Replacements in a nanobody directed at a Pseudomonas PtrA domain protein

The target is a co-regulatory protein PtrA N-terminal domain-containing protein from an unclassified Pseudomonas.

Target sequence, possibly a single domain: MNHFKSVLLAGAMLLSSTVYAEGGGDRTFAHIEELMRMQQASAMMLTDIEKMPKKDQAPMVGEHMKMLGDVMDQLSKATPDTAMSDKDKMVWMQKHQAIVADVLSQMRREHAMMFSLSHNLN

Starting nanobody, numbered sequentially along the chain: QVQLQESGGGLVQPGGSLRLSCAASGSSVRYRTMGWYRQAPGKQRELVAAITYNGSTNYADSVKGRFTISRDNAKNTVYLQMNSLKPEDTAVYYCTAGYGEDSPDYWGQGTQVTVSS

Folding the sequences together gives this model.
Amino acid sequence: MNHFKSVLLAGAMLLSSTVYAEGGGDRTFAHIEELMRMQQASAMMLTDIEKMPKKDQAPMVGEHMKMLGDVMDQLSKATPDTAMSDKDKMVWMQKHQAIVADVLSQMRREHAMMFSLSHNLN
Amino acid sequence: QVQLQESGGGLVQPGGSLRLSCAASGSSVRYRTMGWYRQAPGKQRELVAAITYNGSTNYADSVKGRFTISRDNAKNTVYLQMNSLKPEDTAVYYCTAGYGEDSPDYWGQGTQVTVSS
């Protein structure tokens, strides 16, 4: 239902699926590392789009906007587990900051591409 | 809109193999987490396998070592190789697409797999 459409990670921290309960021992950073993988996938998509002919970029920019939007939504809700040690919270914050920095970079690149497409289509 | 179309289901004897395919259109599978879920009669849907953009895979414990998820980005297609099938693998299998493993955005129509002697 709504969970089919929802951005996944805030609920998953406390309600780990069988996938996240796969035995693993240390799941301390599992959710932030999932966000990092999503952010890296969106960065790869954007790099690929930038290499396309401009006529092919427009529909792909829309897909990137959706993907980056999901990352941003999850990132805005992400918090470290209250049970984390102070050391682990610091590591978590470093990971979070790295994702934020890359998302901001992608937003600038996306905006520049959208601006170029608007002027070239006129 | 992403459309996902499964194929390759059917009836197979215990110990047999099947290969499911999922053809995607409307979006590239390259940048997404792709997955397979299944729903047996009277049970809730469960994750079977997932594969992320960089090829990392995750499997339900009940299928580890027997099932393999893979992706062919050039064909925009995801596969589930199912070996050593058991009657408890009988279910409708759904292809999924999303960005994380827990909340797929898109679902296929499903393909029936029946393991019976």

All structures here are predicted, and every binding outcome is computed from them rather than measured.

Carrying Tyr99→Glu and Gly100→Ser in CDR3, the nanobody forms a complex that is predicted to be less stable than that of the starting design, the initial template. Binder Tyr99 rests against target Met38, Met67 and Asp70, while Gly100 only grazes Glu34 and Met38. The mutant cannot be placed reliably. A carboxylate probably suits neither the methionines nor the acidic Asp70, although the serine may also contribute.

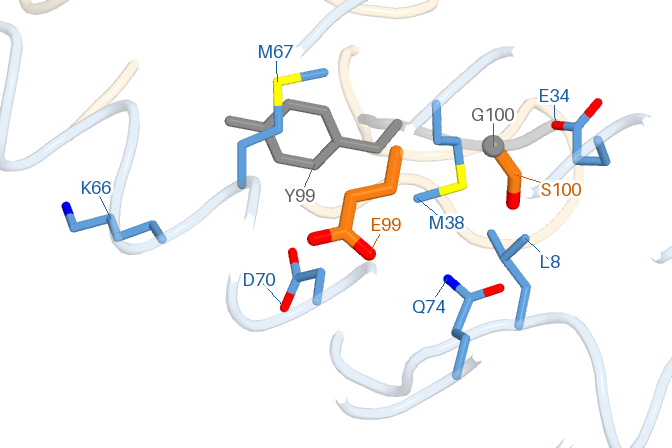
Tyr99→Glu and Gly100→Ser near target Met38, Met67 and Asp70, with old side chains gray, new ones orange and target residues blue. Dashes in these pictures mark polar contacts in a single prediction; a bond that most other predictions lack is treated as absent in the text.

Replacing Thr52→Ser in CDR2 and Asp102→Glu in CDR3 improves predicted binding. Neither original residue holds a steady contact. Ser52 now brushes target Arg37, Glu102 remains free, and the pose shifts so that binder Tyr106 hydrogen-bonds to target Lys66. The benefit may come from this repositioning, since the replaced side chains explain little. This mutant becomes the template.

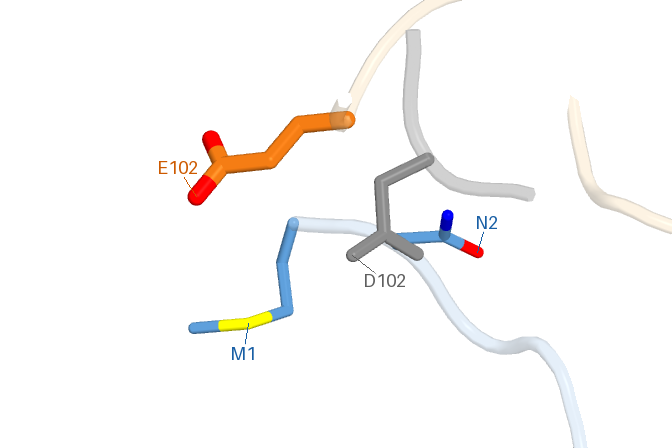
Asp102→Glu, shown with target Met1 and Asn2.

Predicted binding after Tyr99→Leu and Ser103→Ile, both in CDR3, is much weaker. In the template, Tyr99 lies against target Met38 and Met67, and Ser103 has no steady partner. Leucine should be chemically compatible with methionines, yet no dependable pose emerges, and the contacts do not explain the loss.

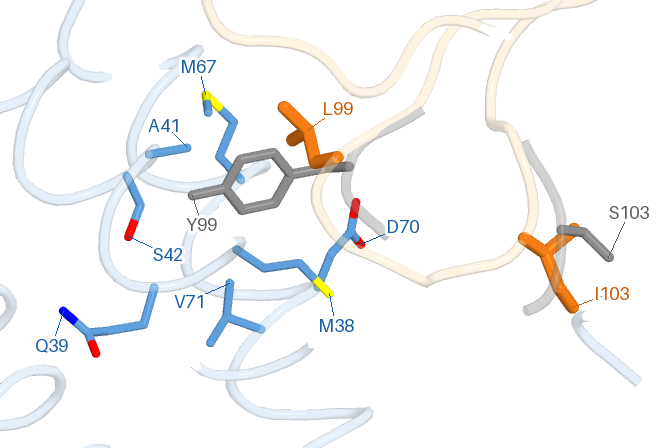
Tyr99→Leu and Ser103→Ile near target Met38, Met67, Asp70 and Val71.

The computed outcome for Tyr53→Phe in CDR2 and Glu101→Asp in CDR3 is a loss relative to the template. Binder Tyr53 lies along target Arg37, Gln40, Ala41 and Met44 and hydrogen-bonds to Gln40. Phenylalanine, which lacks the hydroxyl, loses that bond and the Arg37 contact in a different pose. Asp101 forms a salt bridge with Arg37, where Glu101 only skimmed Met38, but this apparently does not compensate.

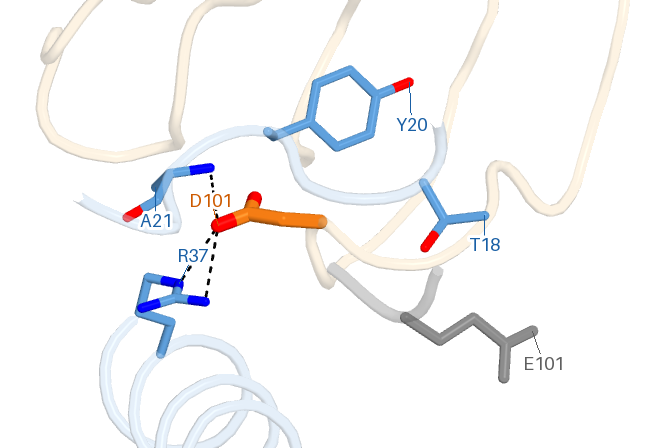
Glu101→Asp, shown with target Tyr20 and Arg37.

With Val29→Ile in CDR1 and Ser103→Ile, modelled binding worsens. Position 29 has no steady contact before or after. Ile103, unlike the serine, finds partners in target Leu15 and Tyr20, but the nanobody adopts a different pose. A new hydrophobic contact is therefore no guarantee of a better interface overall.

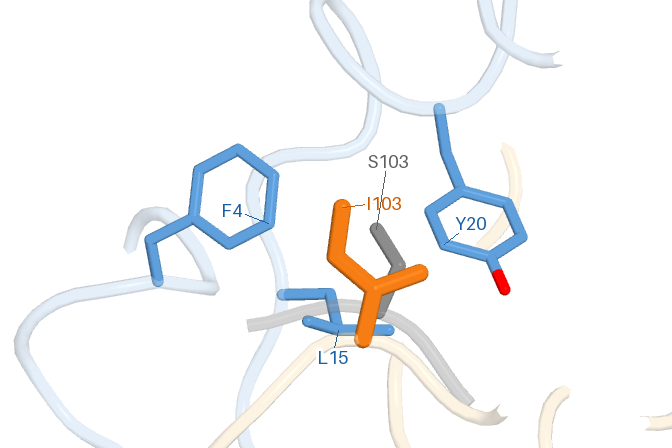
Ser103→Ile, shown with target Phe4, Leu15 and Tyr20.

Under Tyr31→Ser and Arg32→Lys in CDR1, together with Tyr53→Phe, predicted binding is severely impaired. Binder Tyr31 sits against target Met44, Met45, Asp48 and Met67 and hydrogen-bonds to Asp48, whereas Arg32 has no stable contact. The mutant has no trustworthy placement. Serine is too small to cover the methionines, which is a plausible cause, but the Tyr53 hydroxyl that bonds to target Gln40 is removed as well.

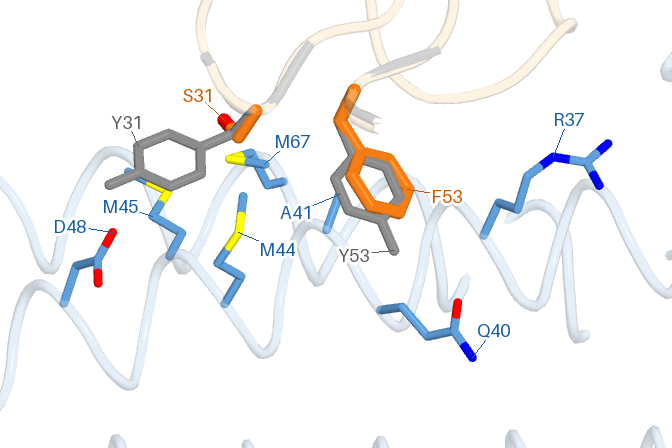
Tyr31→Ser and Tyr53→Phe near target Gln40, Met44, Met45 and Asp48.

With Asn54→Asp in CDR2 and Ser103→Ile, the modelled complex appears less stable than the template's. Neither position engages the target steadily, before or after. The pose shifts and the hydrogen bond from binder Tyr106 to target Lys66 disappears, which suggests an indirect effect.

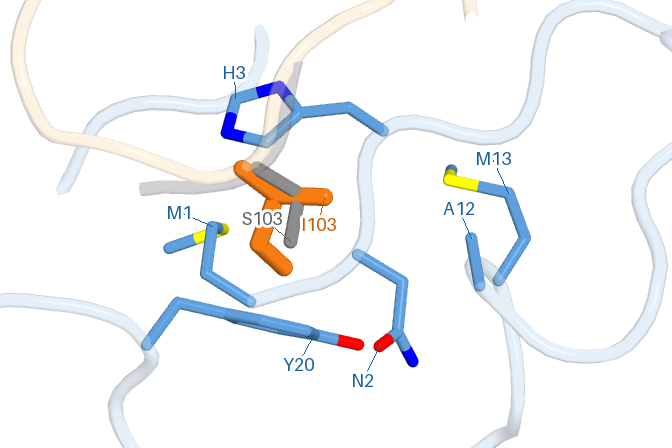
Ser103→Ile, shown with target His3, Met13 and Tyr20.

Combining Tyr31→Asn with Asn58→Asp in CDR2 greatly weakens predicted binding, and the mutant's position on the target is unresolved. Asn58 has no steady contact to lose, so position 31 is the likelier cause. Asparagine could in principle hydrogen-bond to target Asp48, but it offers no ring for Met44, Met45 and Met67.

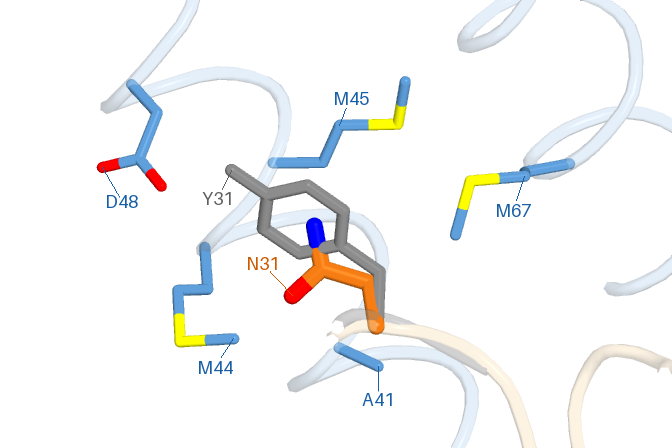
Tyr31→Asn near target Met44, Met45, Asp48 and Met67.

Binding after Arg30→Ile in CDR1, with Ala50→Met and Tyr53→Val in CDR2, is predicted to be far weaker. In the template, Arg30 contacts target Met44 and forms a salt bridge with Asp48, while Ala50 has no steady partner. Isoleucine cannot pair with the acid, and valine lacks the reach and hydroxyl that Tyr53 uses at target Gln40. No reliable pose remains, and the replacements cannot be weighed separately.

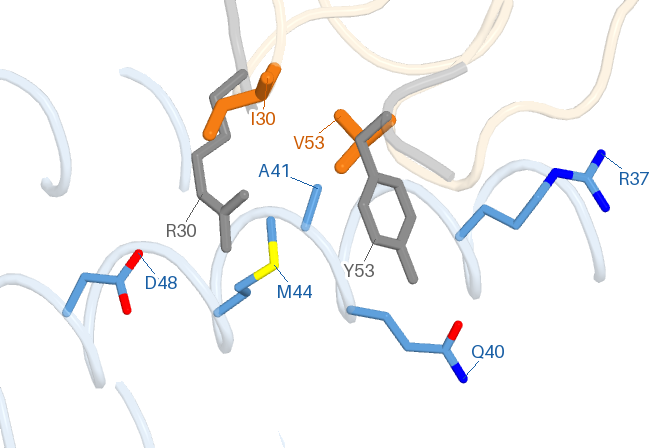
Arg30→Ile and Tyr53→Val near target Arg37, Gln40, Met44 and Asp48.

For Asn54→Asp and Glu101→Ile, the predicted outcome is a gain over the template. Glu101 only skims target Met38, whereas Ile101 rests against Glu34 and hydrogen-bonds to it through the backbone. Removing a negative charge near that glutamate may help the loop settle. Asp54, previously an unengaged asparagine, lightly touches target Arg37, whose charge it complements. Although the shifted pose takes binder Tyr31 off target Met67, this mutant becomes the template.

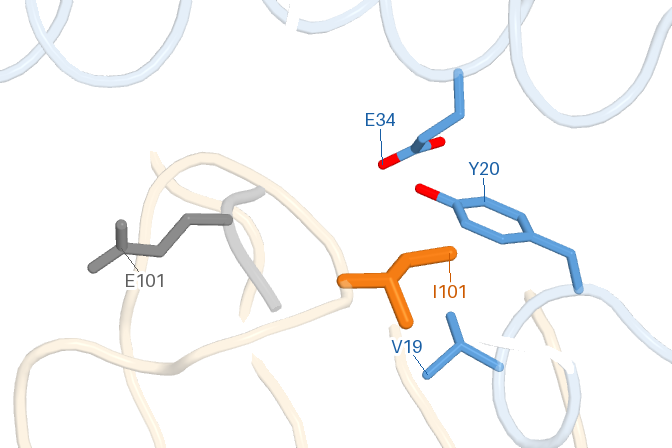
Glu101→Ile, shown with target Val19, Tyr20 and Glu34.

With Arg30→Gly, Ser56→Ala in CDR2 and Gly100→Glu, predicted binding worsens sharply, leaving no credible pose. Glycine removes the Arg30 salt bridge with target Asp48. Gly100 lies close to target Glu34 and Met38, where a glutamate would add bulk and a like charge. Either change could be responsible, while Ser56 has only a marginal contact with target Arg37 to lose.

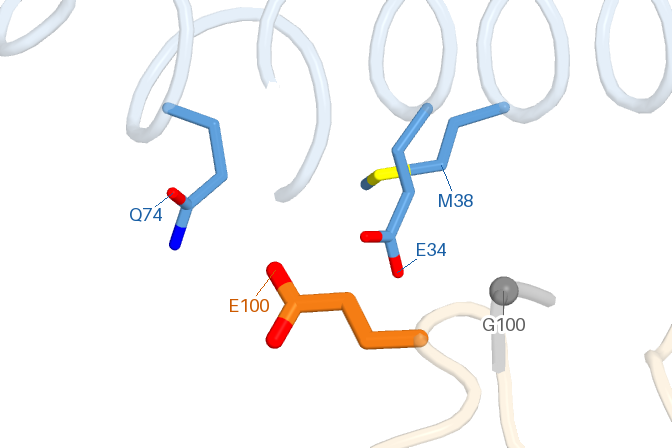
Gly100→Glu near target Glu34, Met38 and Gln74.

Under Tyr31→Asn and Ser56→Ala, computed binding is strongly impaired, and the placement is again uncertain. The template's Tyr31 covers target Met44, Met45 and Asp48 and hydrogen-bonds to Asp48, while Ser56 merely brushes Arg37. Asn31 has now fared badly with two different companions, which strengthens the inference that this site needs a ring.

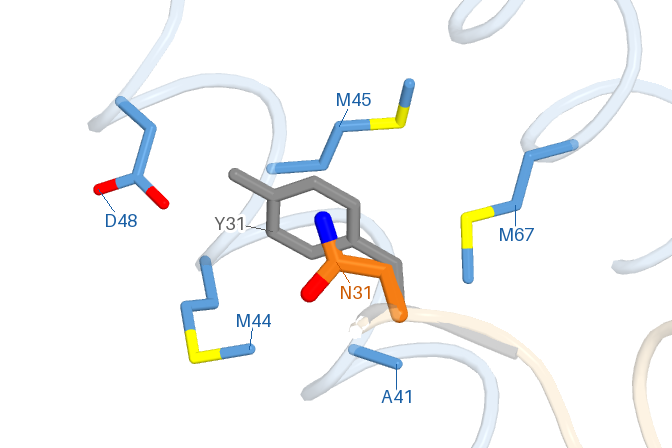
Tyr31→Asn near target Ala41, Met44, Met45 and Asp48.

Carrying Ser28→Thr in CDR1, Tyr99→Leu and Ser103→Ile, the complex is predicted to be more stable than the template's. In the template, Tyr99 contacts target Met67 and hydrogen-bonds to Glu63. Leu99 instead nestles among Met38, Met67, Asp70 and Val71, and Ile103 reaches Met38 and Gln74, where serine had no partner. Both aliphatic side chains suit this largely nonpolar surface. Position 28 stays unengaged. As the pose shifts, binder Arg32 loses its salt bridge with target Glu63, binder Ser27 hydrogen-bonds to that glutamate, and binder Glu102 meets target Val19.

The same CDR3 pair fared badly earlier, so its value seems to depend on Thr28, on the intervening Asp54 and Ile101, or on a combination. This mutant becomes the template.

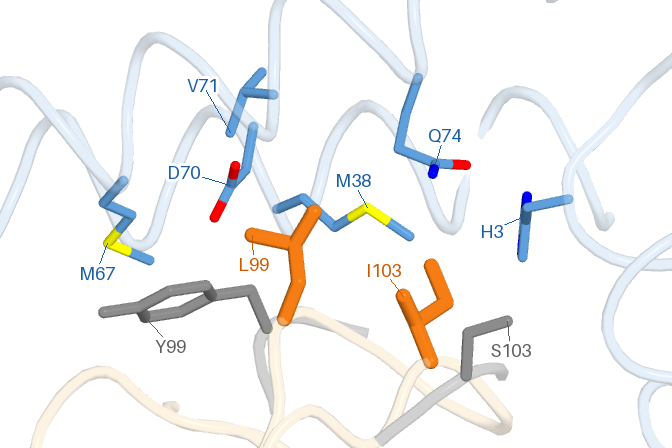
Tyr99→Leu and Ser103→Ile, shown with target Met38, Met67, Val71 and Gln74.

Introducing Ser52→Tyr and Tyr53→Leu markedly weakens predicted binding, and no convincing pose is found. Leucine cannot reproduce the Tyr53 hydrogen bond to target Gln40 and may fit less well along Arg37, Ala41 and Met44. A tyrosine one position earlier does not make up for it, and may crowd a site where serine just reaches Arg37.

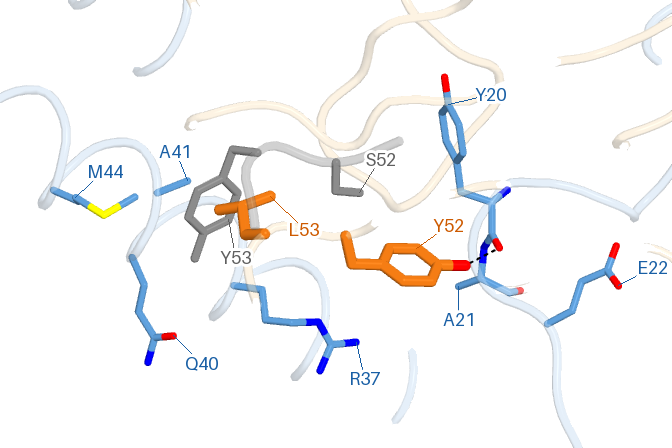
Ser52→Tyr and Tyr53→Leu near target Glu22, Arg37, Gln40 and Met44.

Modelled binding after Asp54→Thr, Tyr59→Arg in CDR2 and Ile101→Asn is much weaker. Asp54 and Tyr59 make only glancing contacts, with target Arg37 and Glu22 respectively, while Ile101 lies against Glu34 and bonds to it through the backbone. Asparagine retains the backbone but not the nonpolar side chain, which may matter. Without a reliable mutant pose, the cause remains open.

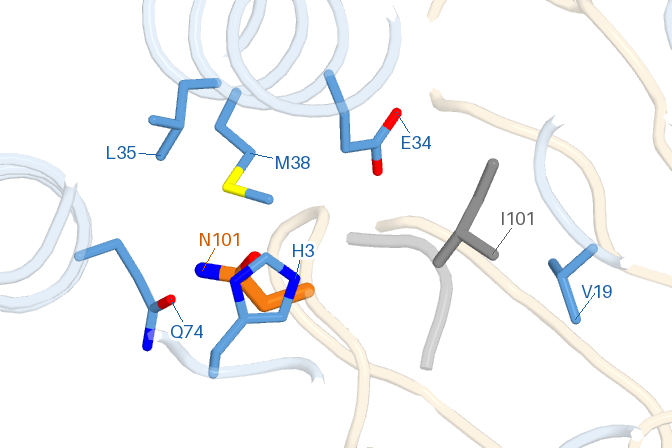
Ile101→Asn near target Val19, Glu34 and Met38.

The predicted outcome for Tyr31→Lys, Ser52→Thr and Tyr59→Arg is a large loss against the template, with no well-defined pose. Lysine might pair with target Asp48, but it is probably a poor substitute for a ring set against Met44, Met45 and Met67. Ser52 and Tyr59 only graze target Arg37 and Glu22, although Arg59 also appears in the previous mutant and may share responsibility.

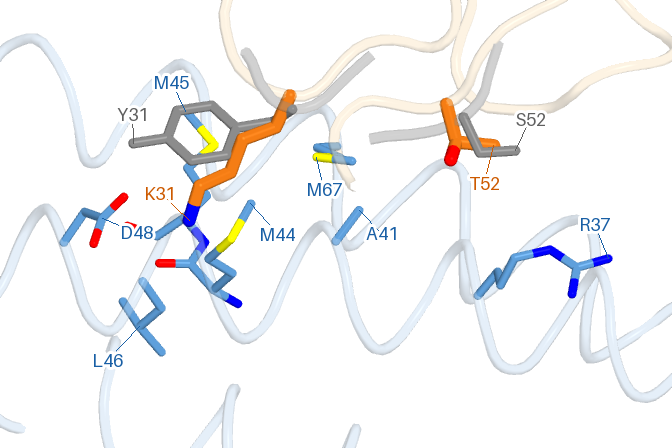
Tyr31→Lys and Ser52→Thr near target Arg37, Met44, Asp48 and Met67.

With Ser52→Gly and Leu99→Ala, computed binding worsens greatly. Alanine keeps only target Met38 from the leucine's contacts, giving up Met67, Asp70 and Val71, and Gly52 loses the faint touch on Arg37. The pose shifts and binder Ile103 leaves Met38. Binder Thr28 gains hydrogen bonds to target Glu63 and binder Arg32 meets Met67, but these apparently cannot replace the nonpolar packing of CDR3.

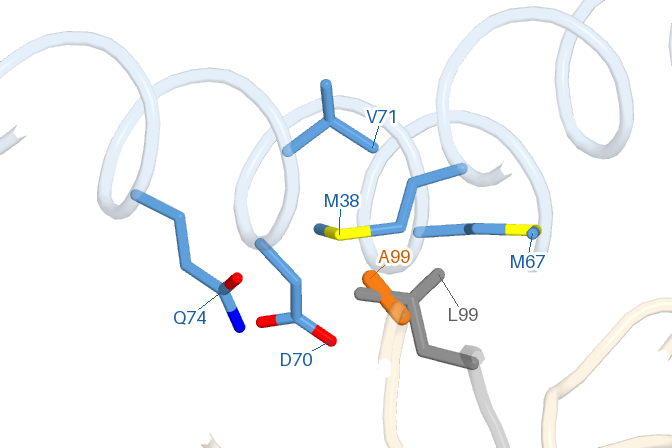
Leu99→Ala near target Met38, Met67, Asp70 and Val71.

Under Tyr31→Phe and Ile103→Ser, predicted binding is impaired. Phe31 stays against target Met44, Met45 and Asp48 but loses Met67 and the hydrogen bond to Asp48, and Ser103 gives up Met38 and Gln74. In the shifted pose, binder Ser27 trades its bond to target Glu63 for contact with Met60, and binder Thr28 meets Met45. The loss is milder than in mutants with a nonaromatic residue at position 31, consistent with the ring doing much of the work, though the hydroxyl's share cannot be separated from that of Ile103.

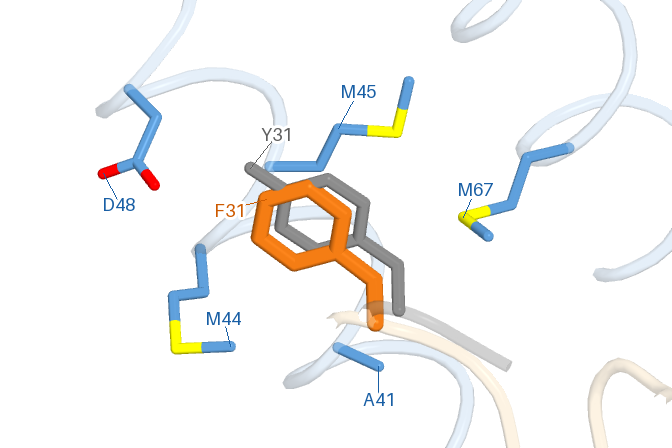
Tyr31→Phe near target Met44, Met45, Asp48 and Met67.

The best design overall carries Ser28→Thr, Thr52→Ser, Asn54→Asp, Tyr99→Leu, Glu101→Ile, Asp102→Glu and Ser103→Ile. It is predicted to bind far better than the starting nanobody, and its modelled interface is moderately confident.

Final sequence: QVQLQESGGGLVQPGGSLRLSCAASGSTVRYRTMGWYRQAPGKQRELVAAISYDGSTNYADSVKGRFTISRDNAKNTVYLQMNSLKPEDTAVYYCTAGLGIEIPDYWGQGTQVTVSS

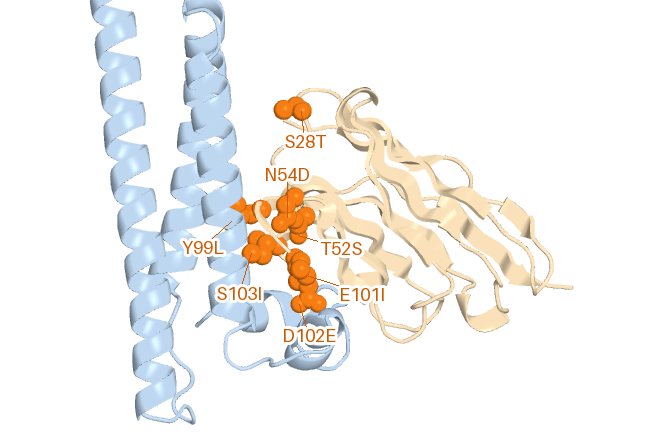
The final complex, with the target pale blue, the binder pale orange and side chains that differ from the start as orange spheres.

The predictions favor a binder that covers the target's methionine-rich helical surface and hydrogen-bonds to the polar residues around it. They favor tyrosine at binder position 31, spanning target Met44, Met45 and Met67 and bonding to Asp48, and at position 53, lying along Arg37, Ala41 and Met44 and bonding to Gln40. In CDR3, they favor aliphatic side chains in combination: Leu99 against target Met38, Met67 and Val71, Ile101 against Glu34, and Ile103 against Met38 and Gln74. Binder Ser27, bonded to target Glu63, and Arg30, resting on Met44, support these contacts, while binder Asp105 remains close to the like-charged target Asp70.

The predictions disfavor nonaromatic residues in place of binder Tyr31 or Tyr53, loss of their hydroxyls, removal of Arg30, alanine at position 99, and glutamate at position 99 or 100 near the target's acidic residues. Every mutant combines several replacements, so these preferences are inferences, and Leu99 and Ile103 are favored only in the context of the later design.